# Shaping a minibinder against an NlpC/P60 family protein

The target is an NlpC/P60 family protein, possibly a single domain of it. Its site combines strands and loops with an adjoining helix, offering hydrophobic side chains, exposed backbone and positive charges.

Target sequence: MTPAELRVAEARSYIGVKWRHRGRKPWSLDCIGLVIRAVAAGGLEMVDRQNYGREPWNDGLRQEMRDQLGEPVEAWQPGDIALISWDGGAEPSHVGVIGDYPGGLSLIHSYSLVAVCEHRIDEAWHKRIIEVYRP

The starting design is a helical minibinder of 73 residues: MTNVERLFKNLRIQYNDQKKYFTGKQATKFRSKFAEIEQMIKRGDDPDVVVMRMIEVAEEMYATYKEGVRASQ

Here is the predicted structure of the unmutated complex.
Amino acid sequence: MTPAELRVAEARSYIGVKWRHRGRKPWSLDCIGLVIRAVAAGGLEMVDRQNYGREPWNDGLRQEMRDQLGEPVEAWQPGDIALISWDGGAEPSHVGVIGDYPGGLSLIHSYSLVAVCEHRIDEAWHKRIIEVYRP
Amino acid sequence: MTNVERLFKNLRIQYNDQKKYFTGKQATKFRSKFAEIEQMIKRGDDPDVVVMRMIEVAEEMYATYKEGVRASQ
Repeated sequence: MTPAELRVAEARSYIGVKWRHRGRKPWSLDCIGLVIRAVAAGGLEMVDRQNYGREPWNDGLRQEMRDQLGEPVEAWQPGDIALISWDGGAEPSHVGVIGDYPGGLSLIHSYSLVAVCEHRIDEAWHKRIIEVYRP
Repeated sequence: MTNVERLFKNLRIQYNDQKKYFTGKQATKFRSKFAEIEQMIKRGDDPDVVVMRMIEVAEEMYATYKEGVRASQ
């Protein structure tokens, strides 16, 4: 399996796991915790910084992702890491793993309102994804 | 328990945690939406469609909850 395939498979293995602020355990994860585990399965160890409130670093999350994962890519692929802003790019506060679905891309993420879930990236979700990184 | 059923259980937990901030009309609306989702699951609708619907309802409940909390202050 490629590193990208390993990231997707690891993220999918947690579907249904409940959200927990700063969660890093296989039975409770926040959005960053899920990404750290997925990226590690692909062979890259992220620095696990937990000094954040319920919204991870706000504007600092973009810089943290760039520091850890490099400059954003333009073309999205399964296994990439998505940076998400709920309000159209003002302050990103969420992350997830891009997966593959028939006919398109999916997002695998630990969503505080739901759980670890996977769903299609439709037009509305595409607008929420403001940068994408390839570990 | 399937992943869709687990996510639906979590959605109902959210409702129970937030419902004290809903009007009776709002609570009835959300219970109707849960009945819809339950039917989607029972008839075997595409899991992607069911998950997207659950996310829409979760986001609507949270927005309603925030309005209710603000109004109670």

All structures and outcomes here are computed predictions that no measurement has verified. Substitutions are always in the binder.

## The contact faces of helices 1 and 3

Arg6 rests on target Gly16, and Leu7 on target Cys117. Does the binder bind better with aspartate in place of Arg6 and arginine in place of Leu7?

Result: No, predicted binding is far worse, and no reliable complex emerges. Reversing one charge and adding another at a hydrophobic contact could both contribute.

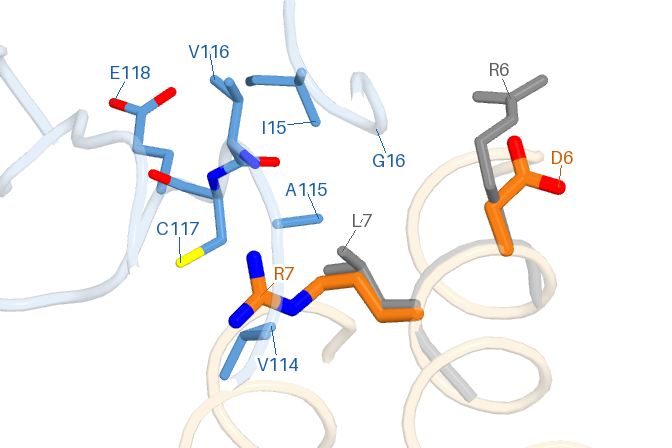
Asp6 and Arg7, laid onto the earlier pose near target Gly16 and Cys117, with old side chains gray, new ones orange and target residues blue. Only one of the repeated predictions is pictured each time, with dashes for its possible hydrogen bonds; the text follows the consensus of the predictions, so the two can differ.

Asp48 touches target Tyr101 and pairs with target Arg120; Glu59 hydrogen-bonds to target Tyr111 and pairs with target Arg128. True or false: asparagine in place of Asp48 and tyrosine in place of Glu59 change binding very little.

Result: False; modelled binding deteriorates sharply, leaving the binder's placement uncertain. Removing the acids of both salt bridges is a likely cause.

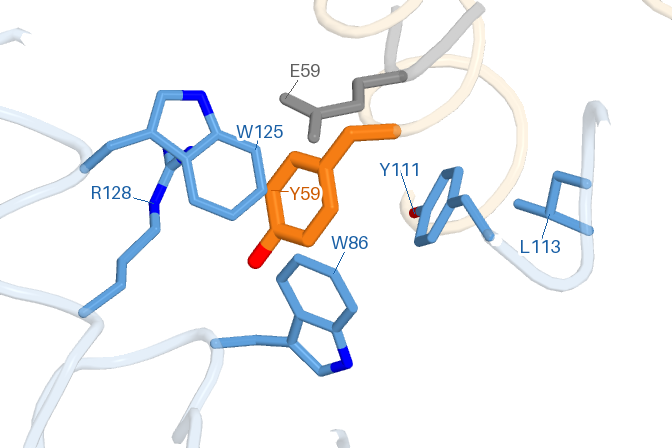
Tyrosine in place of Glu59, near target Tyr111 and Arg128.

Ile13 makes no lasting contact, and Gln14 only grazes target Leu113. Which direction does binding move with lysine in place of Ile13 and arginine in place of Gln14?

Result: Upward in the prediction, and this becomes the working design. Arg14 lies against target Leu113 and hydrogen-bonds to its backbone, while Lys13 stays unengaged. Arginine's reach may help, though the substitutions are not separated here.

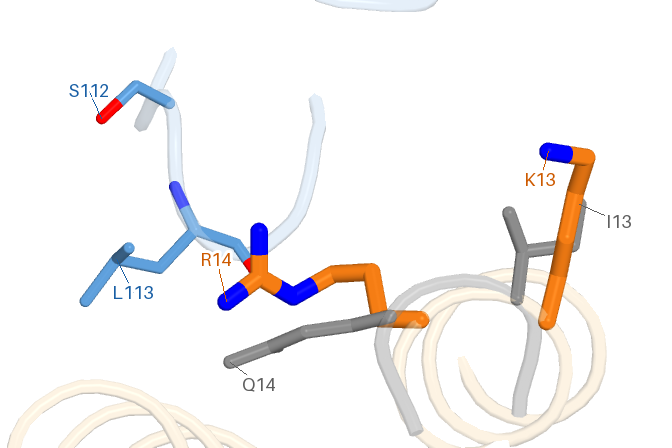
Lys13 and Arg14, with target Ser112 and Leu113.

Arg14 and Glu59 now both touch target Leu113. Does glutamine in place of each strengthen the binder's hold?

Result: No, computed binding gets much weaker, with no dependable pose. Glutamine keeps glutamate's shape but lacks the charge that probably matters beside target Arg128; losing Arg14 may add to the cost.

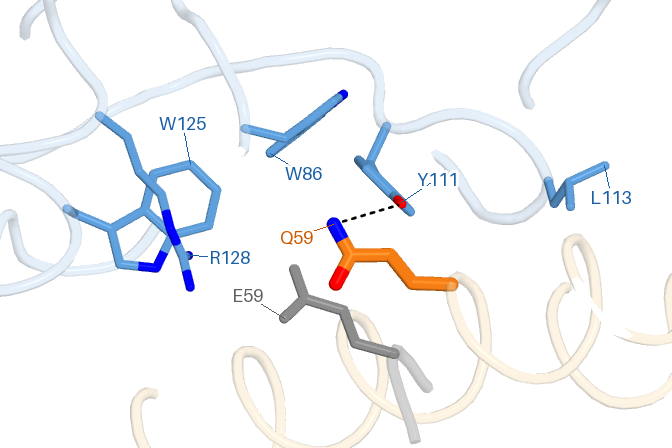
Glutamine in place of Glu59, near target Tyr111 and Arg128.

At those same contacts, how do methionine in place of Arg14 and valine in place of Glu59 affect recognition?

Result: Predicted recognition suffers greatly, and the binder cannot be placed reliably. Neither side chain can reproduce the old polar bonds, which plausibly explains the loss.

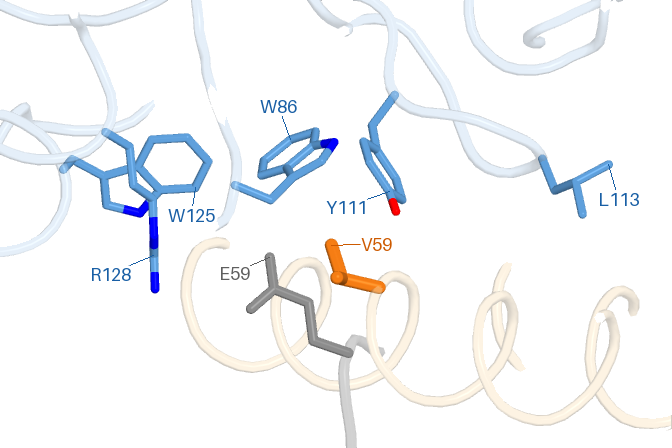
Valine in place of Glu59, near target Tyr111 and Arg128.

## Packing along helix 3

Met52 lies against target His119, and Tyr62 against target Leu113. Does the binder bind better with proline in place of Met52 and phenylalanine in place of Tyr62?

Result: No, predicted binding is about the same, so neither is kept. Phe62 still meets target Leu113, but Pro52 loses contact and Asp48 loses its backbone bond to target Arg120. Proline often disrupts helices, and the contacts do not explain this tolerance.

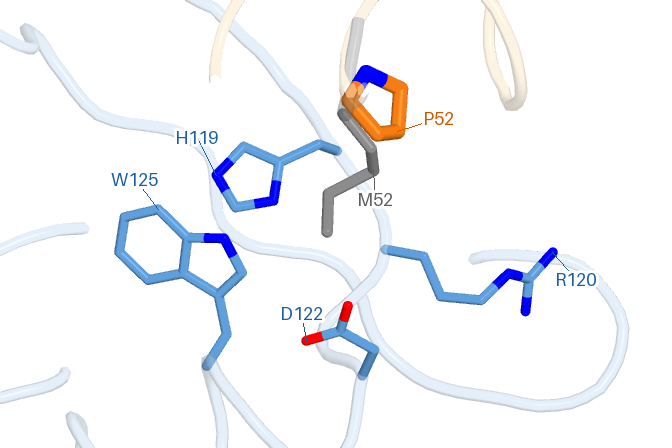
Proline in place of Met52, near target His119.

Val51 brushes target Cys117, Glu118 and His119, while Arg14 bonds to target Leu113. True or false: glutamine in place of Arg14 and leucine in place of Val51 change binding very little.

Result: True, as modelled, and the working design stands. Both new residues touch only lightly, and packing on target Ile15 and Tyr101 is lost. Either Arg14 is dispensable here or Leu51 somehow compensates.

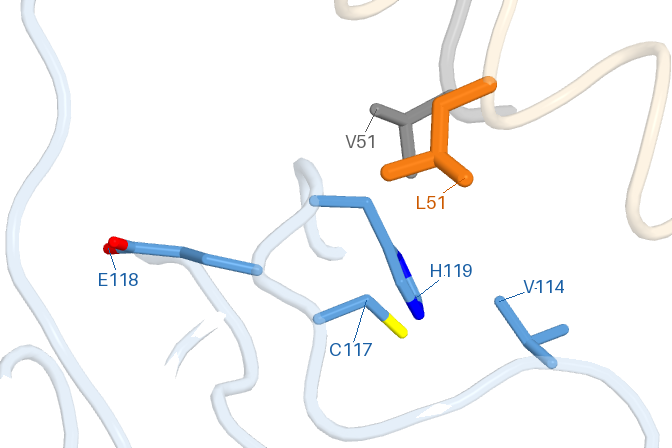
Leucine in place of Val51, near target Cys117 and His119.

Recall that Arg6 meets target Gly16 and Glu59 pairs with target Arg128. Which way does binding move with leucine in place of Arg6 and isoleucine in place of Glu59?

Result: Steeply downward in the prediction. Leu6 hardly reaches target Gly16, and Arg14 loses its backbone bond. Ile59 nestles against target Trp86, Tyr111 and Trp125, but added packing apparently cannot repay the lost polar interactions.

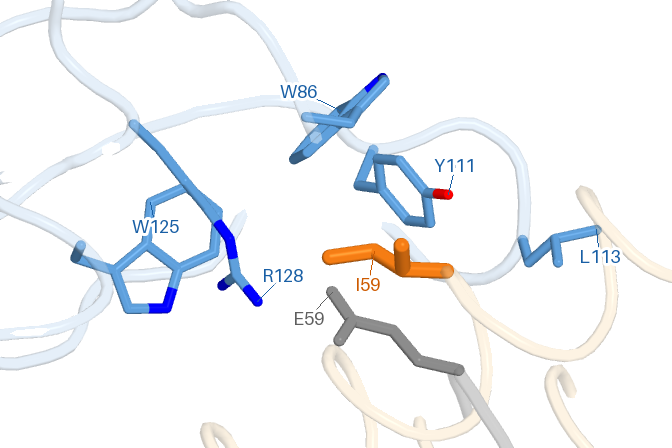
Isoleucine in place of Glu59, near target Trp86, Tyr111 and Trp125.

Returning to the contacts with target His119 and Leu113, do threonine in place of Met52 and phenylalanine in place of Tyr62 strengthen the hold?

Result: No, computed binding stays roughly where it was, and neither is adopted. Thr52 only skims target His119, while Phe62 preserves its contact, suggesting that tyrosine's hydroxyl contributes little.

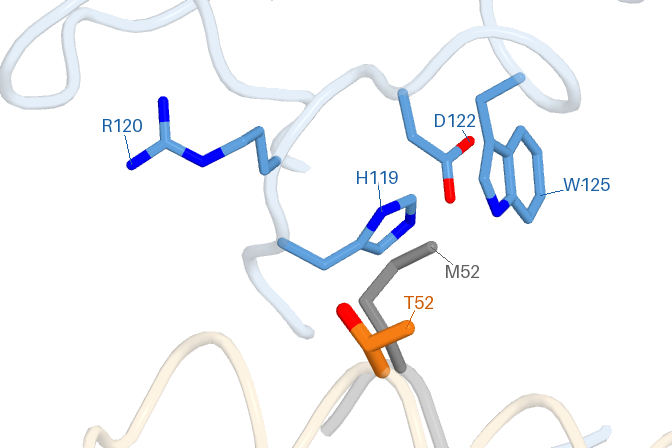
Threonine in place of Met52, near target His119.

## Helix 1 and positions behind the interface

Asn10 now just brushes target Val114 and Ala115; Lys25, on helix 2, has no lasting contact. What happens to recognition with histidine in place of Asn10 and glutamate in place of Lys25?

Result: Predicted recognition improves, and both join the working design. His10 hydrogen-bonds to the backbone of target Gly16 and leans on target Lys18 and Ala115. A ring that both bonds and packs may suit this spot, although Glu25 could help without touching.

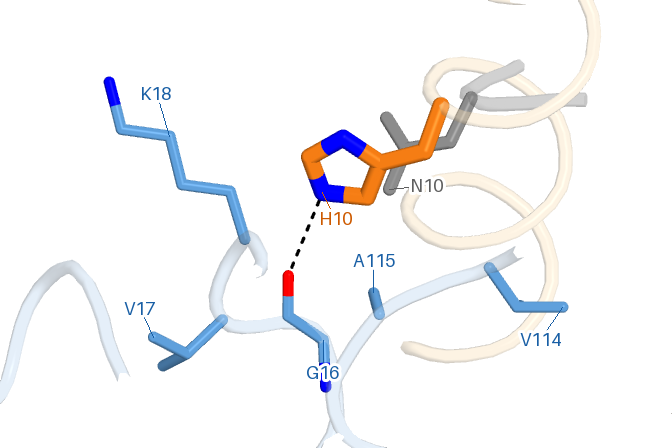
Histidine in place of Asn10, near target Gly16, Lys18 and Ala115.

Neither Phe8 in helix 1 nor Val49 in helix 3 steadily touches the target. Is binding better with leucine in place of Phe8 and alanine in place of Val49?

Result: Yes, it is predicted to be better, and both are carried forward. Neither gains a contact, but Asp48 and Met52 now press against target Arg120, and Val51 against target His119. Smaller side chains may let the helices settle differently.

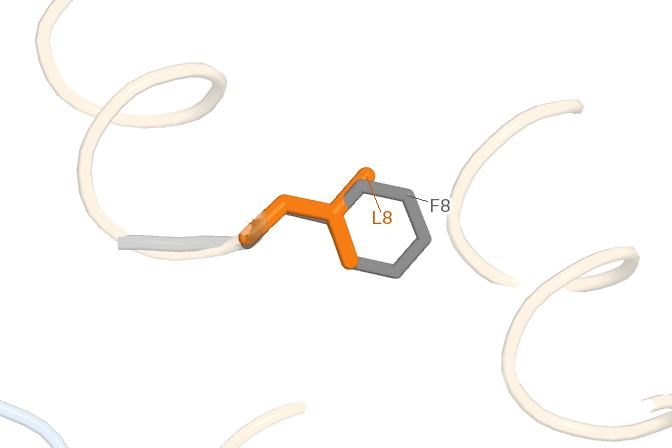
Leucine in place of Phe8, with no target residue close enough to draw.

Leu7 sits on target Val114 and Cys117, and Leu11 grazes target Leu113. True or false: phenylalanine in place of Leu7 and proline in place of Leu11 change binding very little.

Result: False; modelled binding deteriorates severely. Phe7 makes no lasting contact, Pro11 touches only lightly, and His10 loses its backbone bond. Proline may distort helix 1, or the larger ring may fit poorly.

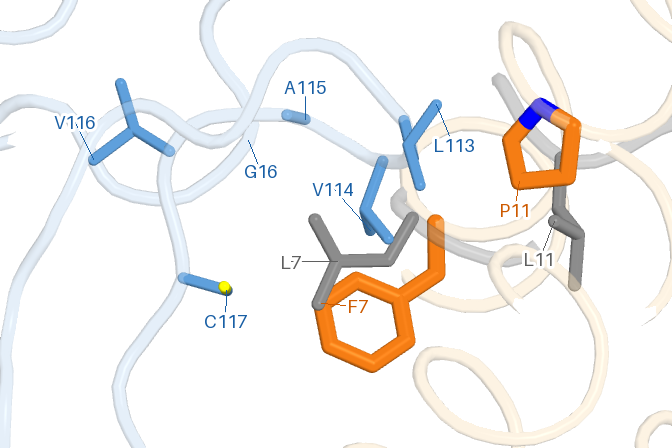
Phe7 and Pro11, with target Leu113, Val114 and Cys117.

## Around target Tyr111 and His119

Met52 touches target His119, Arg120 and Asp122, while Ile55 lies on target Tyr111 and His119. Where does binding go with aspartate in place of Met52 and glutamate in place of Ile55?

Result: Far downward in the prediction, with no trustworthy pose. Burying two acids probably costs too much, since each must shed water.

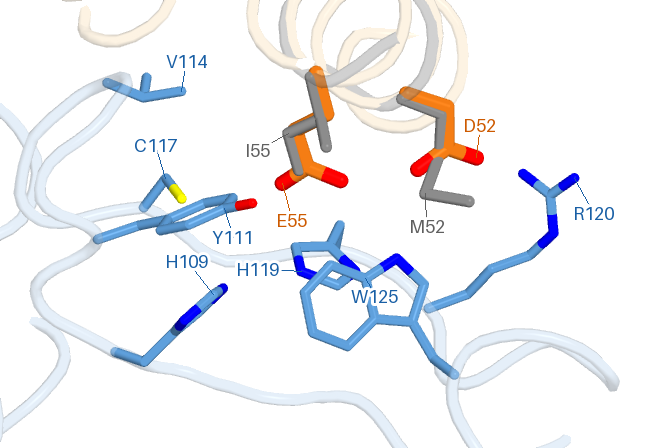
Asp52 and Glu55, laid onto the earlier pose near target Tyr111 and His119.

Consider Ile55 again, along with Tyr62 on target Leu113. Do leucine in place of Ile55 and phenylalanine in place of Tyr62 strengthen the hold?

Result: No, expected binding stays roughly level, and the working design is unchanged. Leu55 keeps the old partners and adds target Val114 and Trp125, Phe62 keeps its contact, and Val51 loses target His119. Similar hydrophobic residues seem interchangeable here.

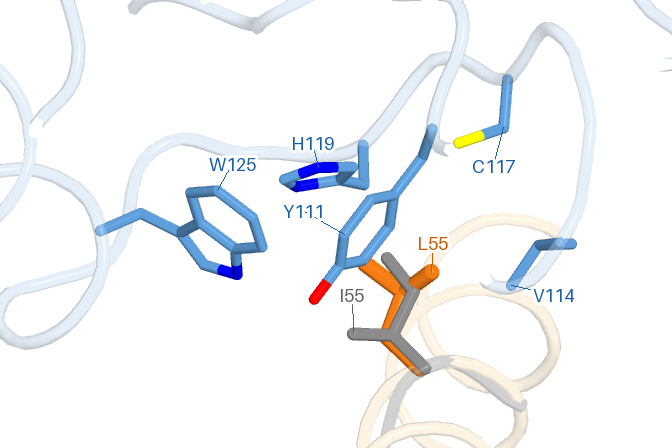
Leucine in place of Ile55, near target Tyr111, His119 and Trp125.

## The target's loops and adjoining helix

His10 bonds to the target backbone at Gly16, and Arg14 now does so at Ser112 and Leu113. How is recognition affected by arginine in place of His10 and histidine in place of Arg14?

Result: Computed recognition looks essentially the same, and the swap is not kept. Arg10 reproduces histidine's contacts, while His14 bonds to the target backbone at Leu113 and Val114. Either side chain apparently serves as a hydrogen-bond partner.

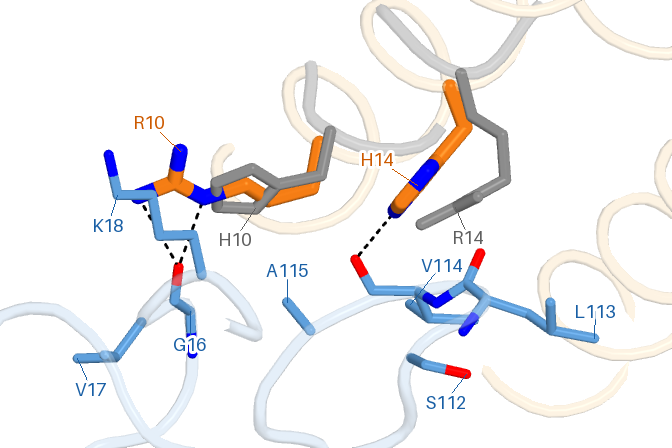
Arg10 and His14, with target Gly16, Leu113 and Val114.

Asn3 rests on target Ile15, while Arg14 holds the loop at target Leu113. Is binding better with glutamate in place of Asn3 and glutamine in place of Arg14?

Result: No, it is predicted to be far worse. Glu3 retains its contact, but Gln14 makes neither backbone bond. Since Gln14 was tolerated alongside Leu51, the new charge or the changed background may share responsibility.

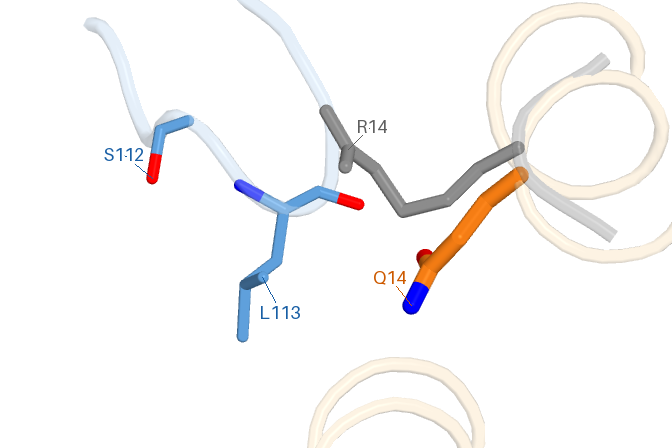
Glutamine in place of Arg14, near target Ser112 and Leu113.

Arg6 touches target Gly16, and Ala58 tucks against target Leu113. True or false: tryptophan in place of Arg6 and tyrosine in place of Ala58 change binding very little.

Result: False; predicted binding deteriorates greatly. Trp6 bonds to the backbone of target Gly16 and Tyr58 meets target Tyr111 and Val114, but His10 and Arg14 each lose a backbone bond. The bulky rings may displace helix 1.

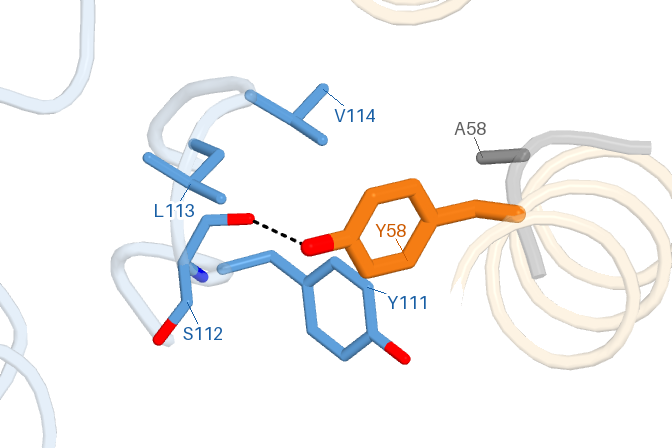
Tyrosine in place of Ala58, near target Tyr111 and Val114.

Glu59 engages target Tyr111 and Arg128 and shares target Leu113 with Tyr62. Which direction does binding move with aspartate in place of Glu59 and methionine in place of Tyr62?

Result: Downward, as modelled. Met62 keeps its contact, and Asp59 keeps the hydrogen bond and salt bridge but loses its packing. Despite new packing elsewhere, Arg14 and Asp48 each lose a backbone bond, perhaps because the shorter acid shifts the binder.

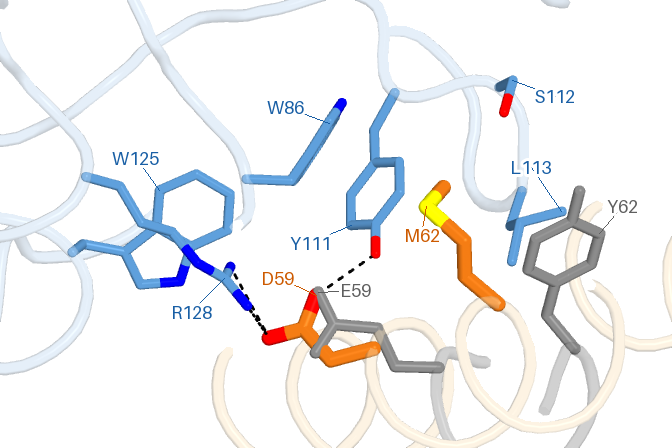
Asp59 and Met62, with target Tyr111, Leu113 and Arg128.

With Asn3 on target Ile15 and Glu59 paired with target Arg128, do lysine in place of Asn3 and aspartate in place of Glu59 strengthen the hold?

Result: No, predicted binding gets much weaker. Lys3 still touches target Ile15, and Asp59 bonds to target Tyr111 but has no salt bridge. Aspartate's reach seems marginal, although Lys3 may also contribute.

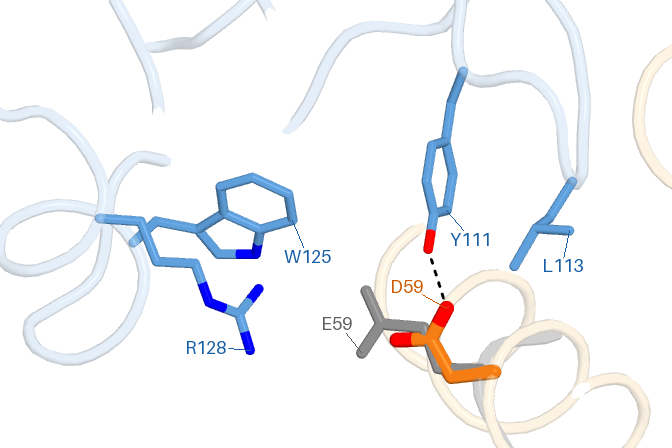
Aspartate in place of Glu59, near target Tyr111 and Arg128.

## The whole interface

The best design carries Leu8, His10, Lys13, Arg14, Glu25 and Ala49, and is predicted to bind far better than the start, with a confidently modelled interface.

Final sequence: MTNVERLLKHLRKRYNDQKKYFTGEQATKFRSKFAEIEQMIKRGDDPDAVVMRMIEVAEEMYATYKEGVRASQ

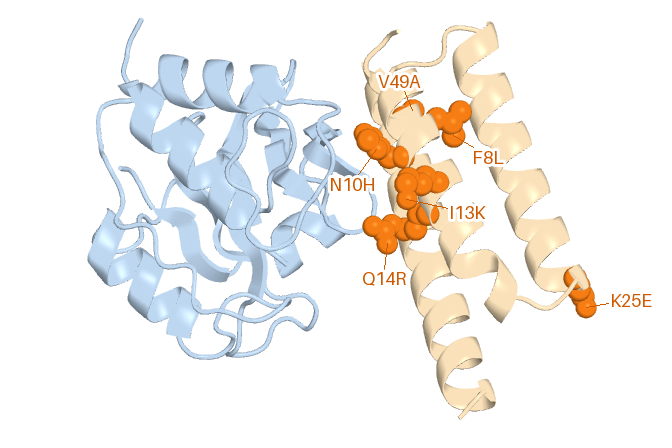
The final complex, with the target pale blue, the binder pale orange and changed side chains as orange spheres.

What does this target want? On helix 3, the predictions favor Glu59, which reaches target Arg128 while bonding to target Tyr111; every design replacing it fares worse, though always alongside another substitution. They also favor keeping Asp48 opposite target Arg120, a hydrophobic residue at 55 and a small one at 58. Position 62 accepts tyrosine or phenylalanine, and 52 tolerates the neutral replacements tried.

On helix 1, they favor Asn3, Leu7 against target Val114 and Cys117, and side chains at 10 and 14 that hydrogen-bond to the target's backbone. As far as paired substitutions can show, they discourage charges at hydrophobic contacts, proline within helix 1, and bulk that gains packing at the expense of hydrogen bonds.